Mutations in a nanobody modelled against plethodontid modulating factor

The surface covered by the nanobody was an acidic helix of plethodontid modulating factor, a salamander pheromone protein, together with the loops and strands beside it. All structures and changes in binding described here were predicted by a model, and experiments might disagree.

Target sequence: MRSTALLIVLVALFSTGEALRCYELDGTIVECEPGNDDICMYFNDGAEEFRRCGMRGECEDIDAIMKTDSTTFQCCSDDLCNA

Starting nanobody sequence: QVQLQESGGGLVQAGGSLRVSCAASGRTFSDLVNAWFRQAPGKEREFLAAMLRSGLTFYGDSVRGRFTISRDYAKNSVDLQLDGLRPEDTAVYYCAAGEYNSYYRSVEGWDYWGQGTQVTVSS

The two are predicted to dock like this:
Amino acid sequence: MRSTALLIVLVALFSTGEALRCYELDGTIVECEPGNDDICMYFNDGAEEFRRCGMRGECEDIDAIMKTDSTTFQCCSDDLCNA
Amino acid sequence: QVQLQESGGGLVQAGGSLRVSCAASGRTFSDLVNAWFRQAPGKEREFLAAMLRSGLTFYGDSVRGRFTISRDYAKNSVDLQLDGLRPEDTAVYYCAAGEYNSYYRSVEGWDYWGQGTQVTVSS
């Protein structure tokens, strides 16, 4: 019993995830900092364009704003997902 | 019901800075999406900046890198720092707020407007 529980804890500690990585607009790859590492973002509505790390609240905000037919928006949580 | 009041406008020399502020009454700004626009004589209102509830910001092309939108929680205000001012920045500066989502660059998407504050940049 206790040996199994200890093994689970040790595996969790050694399996702590690598920081989420996202593309920036210039193609640079960055490791997202704690507190800004929920998701990767891409946004382009013809007037504003960005590609970066972000928070889920930002994605919720963008989902809630009215977008034009030419708006491209992606929020995703997989490593390097905002290509 | 929200009332917006701009302040901080005035006369400044080219290359100078000003800070314009938008105070709200009736509701806290944290429940609202905020924006700044300006209108020069003979022109339509121009989008300058927006701040969403999360703090996500958008800027107009003509002011990106020079103007900064921020919230002052102590004053319950949304401020626009105007740096590197040019004579073509001369306009009436308006703050706006909304409860609902809208296309942030369009004037039609905002529910509440202030009366404006004049910014004049001399050459």

Residues are numbered sequentially along each chain, without an antibody numbering scheme. Initially, the binder's CDR2 loop lay against target G57, E58, D61 and I62 in the helix and extended to F43 and E48. Framework residue R64 formed a salt bridge with target E48, while CDR3 reached target D45 and A47. Each variant was made from, and compared with, the best design so far, called the incumbent.

The first variant, S54K with Y59F in CDR2, was a probable improvement in binding. Serine had hydrogen-bonded to target D61. Lysine kept only the backbone bond but reached target E60 in a salt bridge, a natural pairing on an acidic helix, and binder G55 and L56 gained backbone bonds to D61. F59 retained the backbone bond to target E48, which needed no tyrosine hydroxyl. Both mutations were carried forward, their contributions unresolved.

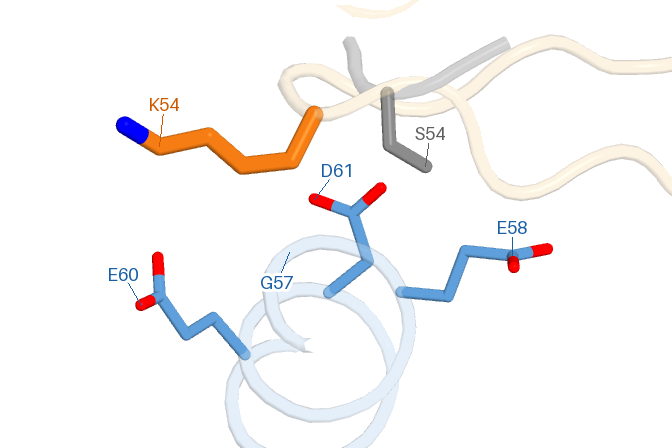
S54K beside target G57, E58, E60 and D61, with the old side chain gray, the new one orange and target residues blue. In every panel, a dashed line is a polar contact in that particular model; the discussion ignores those that don't recur across predictions.

With F58S and F59K applied, predicted binding was greatly reduced. The model could not place this variant reliably, so its contacts were unknown. Binder F58 had rested against target F43 and E48, and a small polar serine would presumably leave that space unfilled, although the lysine may also have contributed.

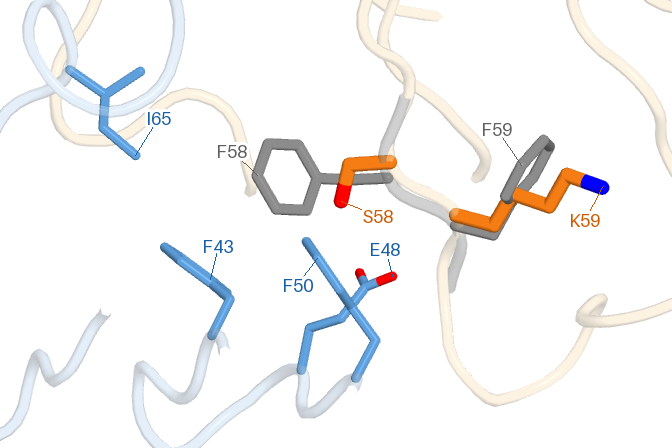
F58S and F59K laid onto the earlier pose, near target F43, E48, F50 and I65.

L56I, F59V and Y104K sent predicted binding far below the incumbent's and left the pose uncertain. Binder L56 had fitted against target E58, D61 and I62, F59 had bonded to E48, and Y104 in CDR3 to D45. Isoleucine and valine branch close to the backbone and might have disturbed CDR2, but no single cause could be separated.

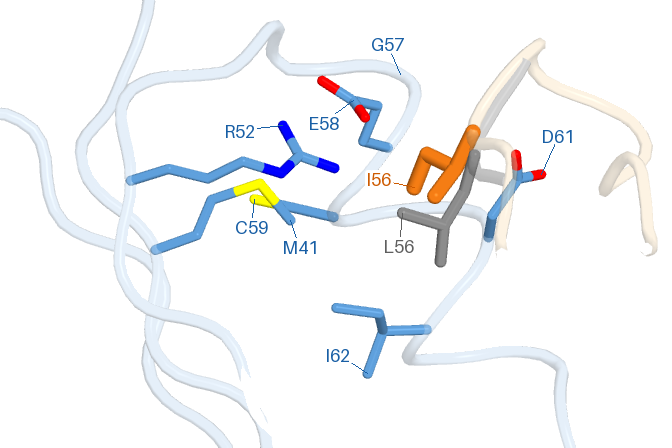
L56I laid onto the earlier pose, near target M41, E58, D61 and I62.

The combination of K54I, F59S and Y104D severely compromised predicted affinity. No dependable structure emerged. Isoleucine could not preserve the salt bridge to target E60, and aspartate put a negative charge where tyrosine had bonded to target D45, so poorer charge complementarity was a plausible explanation.

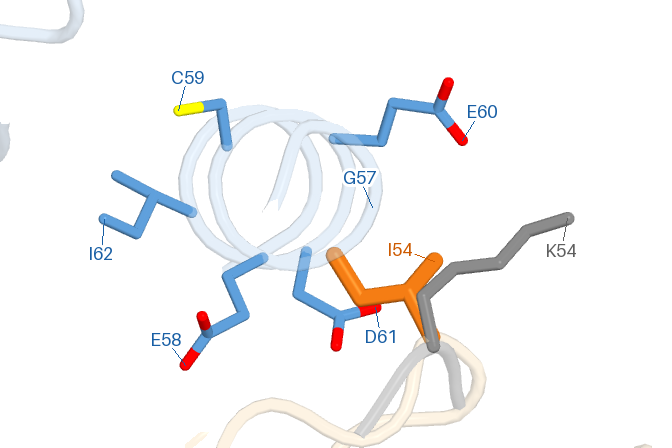
K54I laid onto the earlier pose, near target G57, E58, E60 and D61.

For the S102R and Y104L variant, the interface was predicted to bind worse. Binder S102 had grazed target I65 and M66, whereas arginine brushed only M66. Leucine gave up the hydrogen bond to target D45 for marginal contact with I65. Neither new side chain appeared to settle onto this nonpolar patch.

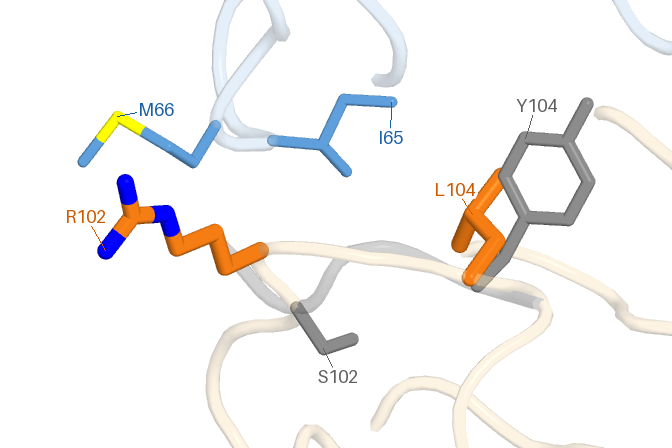
S102R and Y104L near target I65 and M66, with the old binder laid onto the new pose.

K54R, L56G and F58L together were a probable and large impairment, with no trustworthy pose. Arginine kept the positive charge that had faced target E60, but glycine removed the side chain covering the helix, and leucine replaced the ring against target F43. Lost packing seemed the likelier cause.

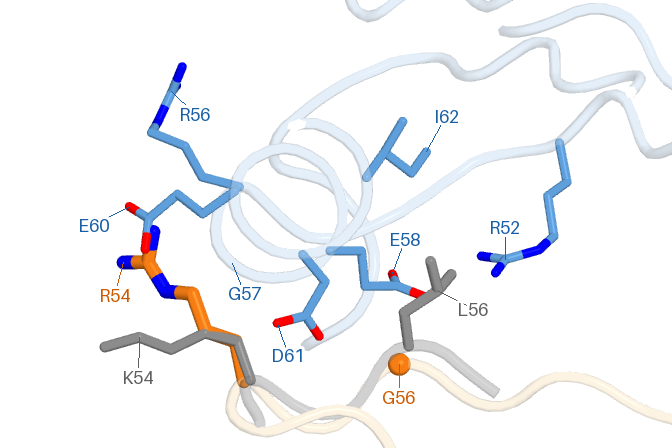
K54R and L56G laid onto the earlier pose, near target E58, E60, D61 and I62.

With L56N, F58Y and Y104H in place, binding was expected to be much weaker. The binder again lacked a well-defined position. Asparagine brought a polar amide toward target I62, tyrosine added a hydroxyl to the ring that had met F43, and histidine may have been too short to reach D45. Burying unpartnered polar groups is costly and could account for the result.

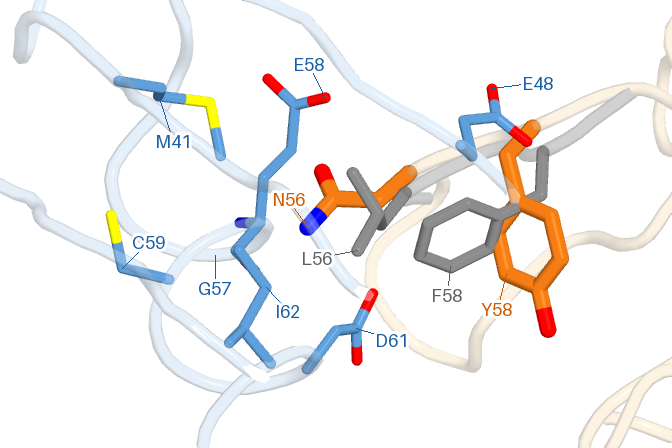
F58Y and L56N laid onto the earlier pose, near target E48, E58, D61 and I62.

V33I, N101A and Y104F raised predicted binding above the incumbent's. Position 33, in CDR1, had no persistent contact before or after. N101 had skimmed target A64, I65 and M66, whereas alanine sat against I65, a suitable partner for a methyl group. F104 lost the hydrogen bond to target D45 and lightly touched I65, while binder R105 gained a salt bridge to D45 and R64 packed against E48. The tyrosine bond was thus dispensable in this setting, and its loss alone need not explain the Y104L variant. All three mutations were retained, with none individually credited.

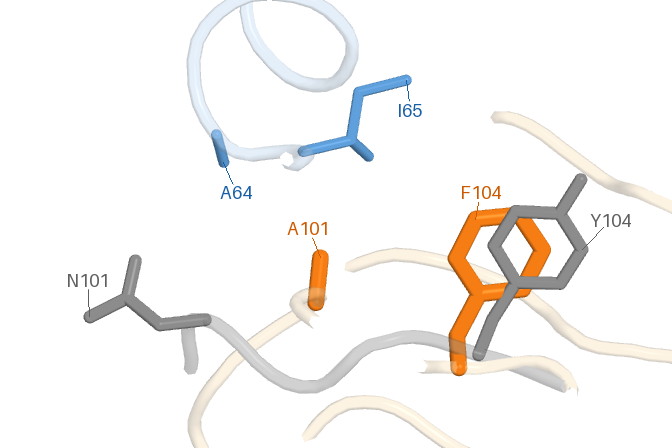
N101A and Y104F near target A64 and I65, with the old binder laid onto the new pose.

The L52Y and R105N mutations sharply lowered modelled affinity. The binder adopted a different pose, in which Y52 lay on target E48 and F50, away from the D61 that leucine had contacted. Short, neutral N105 hydrogen-bonded to target N36, replacing arginine's salt bridges to D45 and E48. Either the added bulk or the lost charge could have displaced the binder.

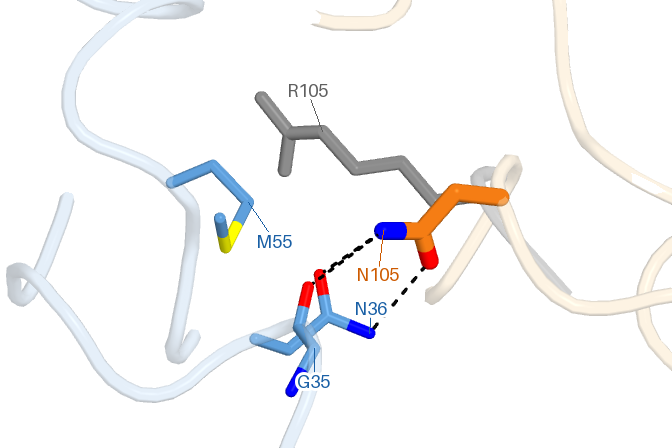
R105N near target G35, N36 and M55, with the old binder laid onto the new pose.

For the G55D and L56F variant, the model predicted far poorer binding. It found no convincing arrangement of the complex. The backbones of both binder residues had bonded to target D61. Aspartate would bring a like charge close to that carboxylate, and a rigid ring might not fit where leucine had lain.

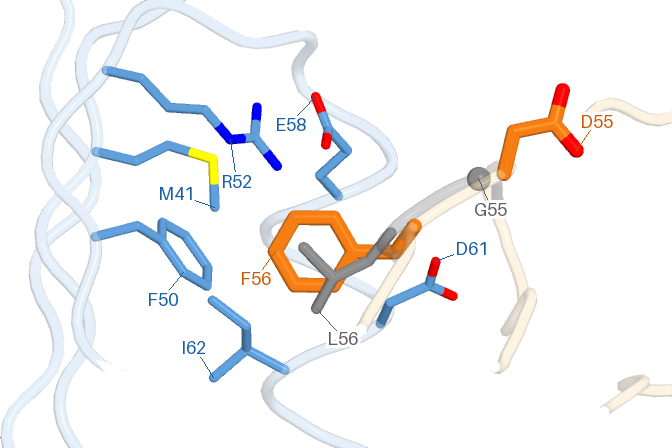
L56F and G55D laid onto the earlier pose, near target F50, E58, D61 and I62.

K54F, L56Y and S102Q amounted to a probable severe loss of binding, and the pose was unresolved. The aromatic rings may have crowded the target helix, and phenylalanine could not pair with target E60. Binder S102 had made only slight contact with target M66, making glutamine a less obvious cause.

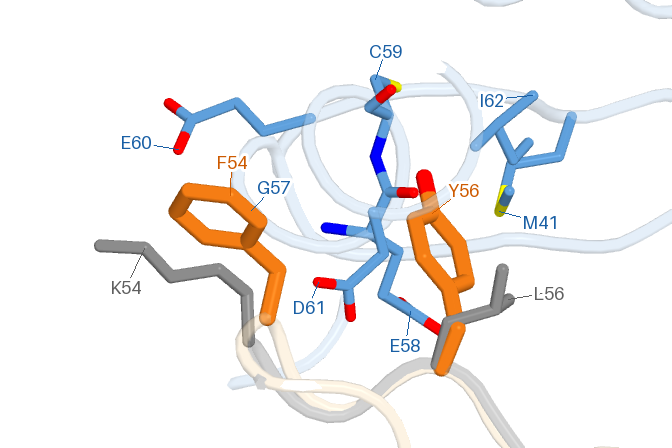
L56Y and K54F laid onto the earlier pose, near target E58, E60, D61 and I62.

With G55H and Y103G applied, binding was presumably much reduced. The pose shifted: histidine lay against target M55, and binder residues 53 to 55 lost their backbone bonds to D61. G103 gave up tyrosine's packing on target M66 and only grazed D69. New contacts from binder L52 and A101 to target I65 apparently did not compensate. Glycine at 55 may have allowed CDR2 its close approach to the helix.

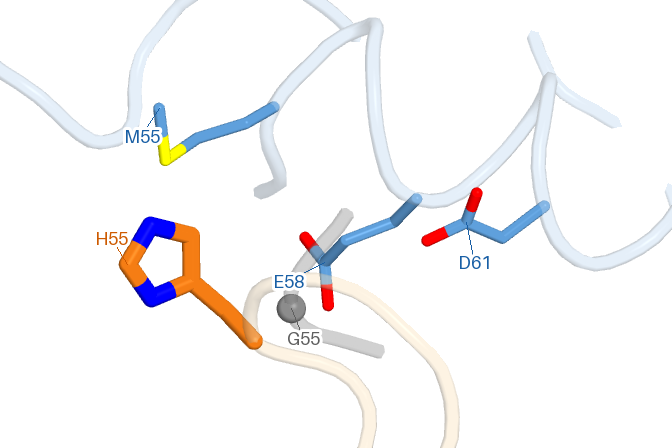
G55H near target M55, E58 and D61.

L56A and R105N put predicted binding below that of the incumbent. In a different pose, A56 met target F43 and I65 instead of E58, D61 and I62, and N105 again bonded to target N36. Both R105N variants had changed pose, suggesting that arginine helped orient the binder, though it was never mutated alone.

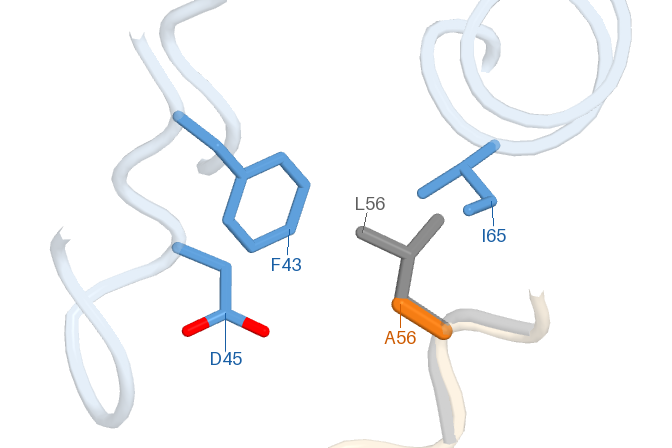
L56A near target F43, D45 and I65, with the old binder laid onto the new pose.

The L52I and F59P mutations were predicted to cost a great deal of affinity. No reliable complex was obtained. Proline lacks an amide hydrogen and restricts the backbone, so it may have broken the bond from binder position 59 to target E48. Isoleucine might also have fitted differently against target D61.

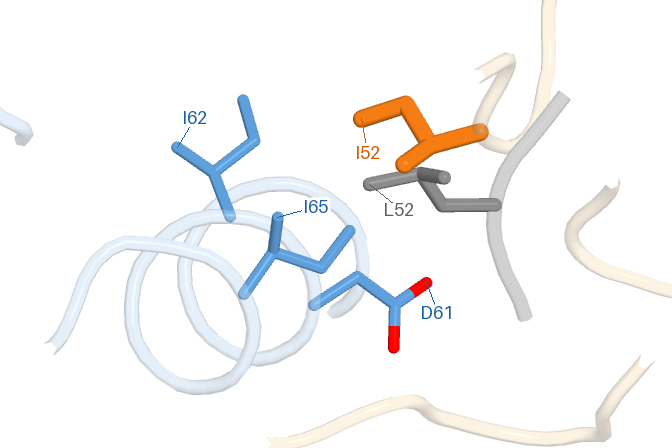
L52I near target D61, I62 and I65.

For the L56I, S102I and F104T variant, the interface was computed to bind far worse. Binder I56 kept leucine's contacts and added target F50. However, I102 and T104 made no lasting contact, and A101 lost target I65, although binder Y100 gained A64. This pointed to CDR3 lifting off the target's I65 and M66, and cautioned against blaming L56I for the earlier loss.

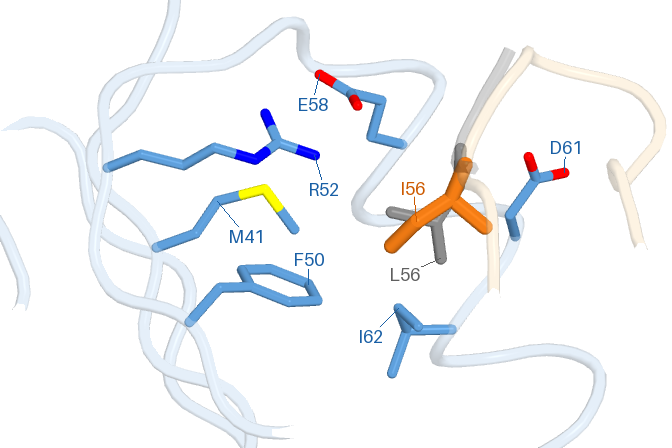
L56I near target F50, E58, D61 and I62.

S102D with E108D, both in CDR3, was a probable gain in binding. D102 packed on target M66, which serine had only brushed, and binder F104 settled onto I65. Position 108 had no steady contact in either form. The contacts did not explain why aspartate should suit a nonpolar neighbour; an effect on loop shape was possible. Both mutations were kept.

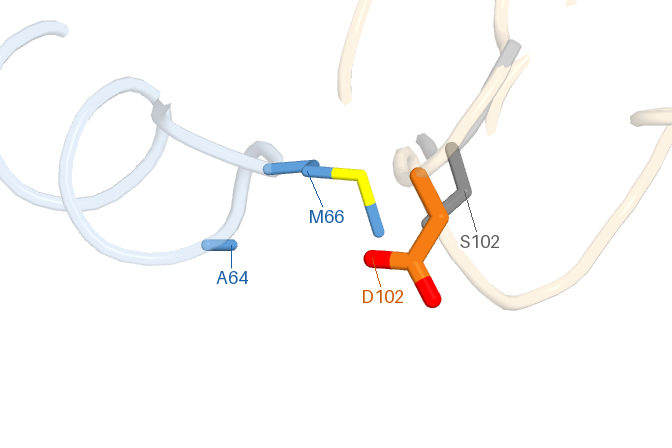
S102D near target A64 and M66.

This variant was the best overall, carrying V33I, S54K, Y59F, N101A, S102D, Y104F and E108D. It had a confidently modelled interface and far better predicted binding than the starting design.

Final nanobody sequence: QVQLQESGGGLVQAGGSLRVSCAASGRTFSDLINAWFRQAPGKEREFLAAMLRKGLTFFGDSVRGRFTISRDYAKNSVDLQLDGLRPEDTAVYYCAAGEYADYFRSVDGWDYWGQGTQVTVSS

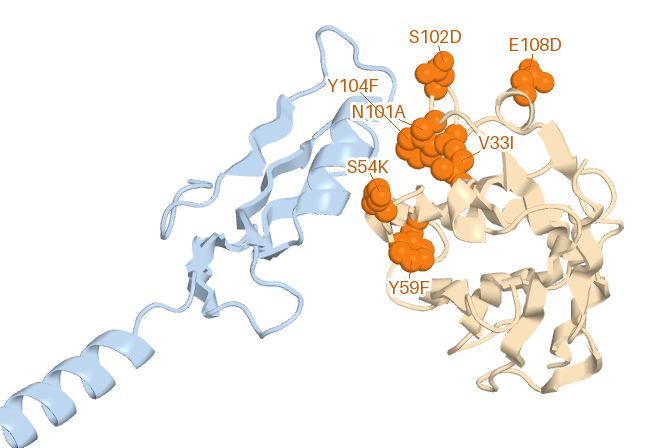
The final complex, with the target pale blue, the binder pale orange and side chains differing from the start as orange spheres.

Although mutations were always tested in combination, the predictions favored a consistent arrangement. Target D61 took backbone hydrogen bonds from binder residues 53 to 56, with glycine at 55 and leucine at 52 and 56. Lysine was favored at 54, though its salt bridge to target E60 was absent from the final model. Binder F58 covered target F43, the backbone of F59 bonded to E48, and the positive charges of R64 and R105 met the acidic loop bearing D45 and E48. Target I65 and M66 were best served by close CDR3 packing from a small A101, a short D102 and aromatic Y103 and F104. The predictions disfavored variants with bulky residues at binder positions 52, 55 or 56, small or polar residues at 56 or 58, nonaromatic residues at 59, 103 or 104, or no positive charge at 54 or 105.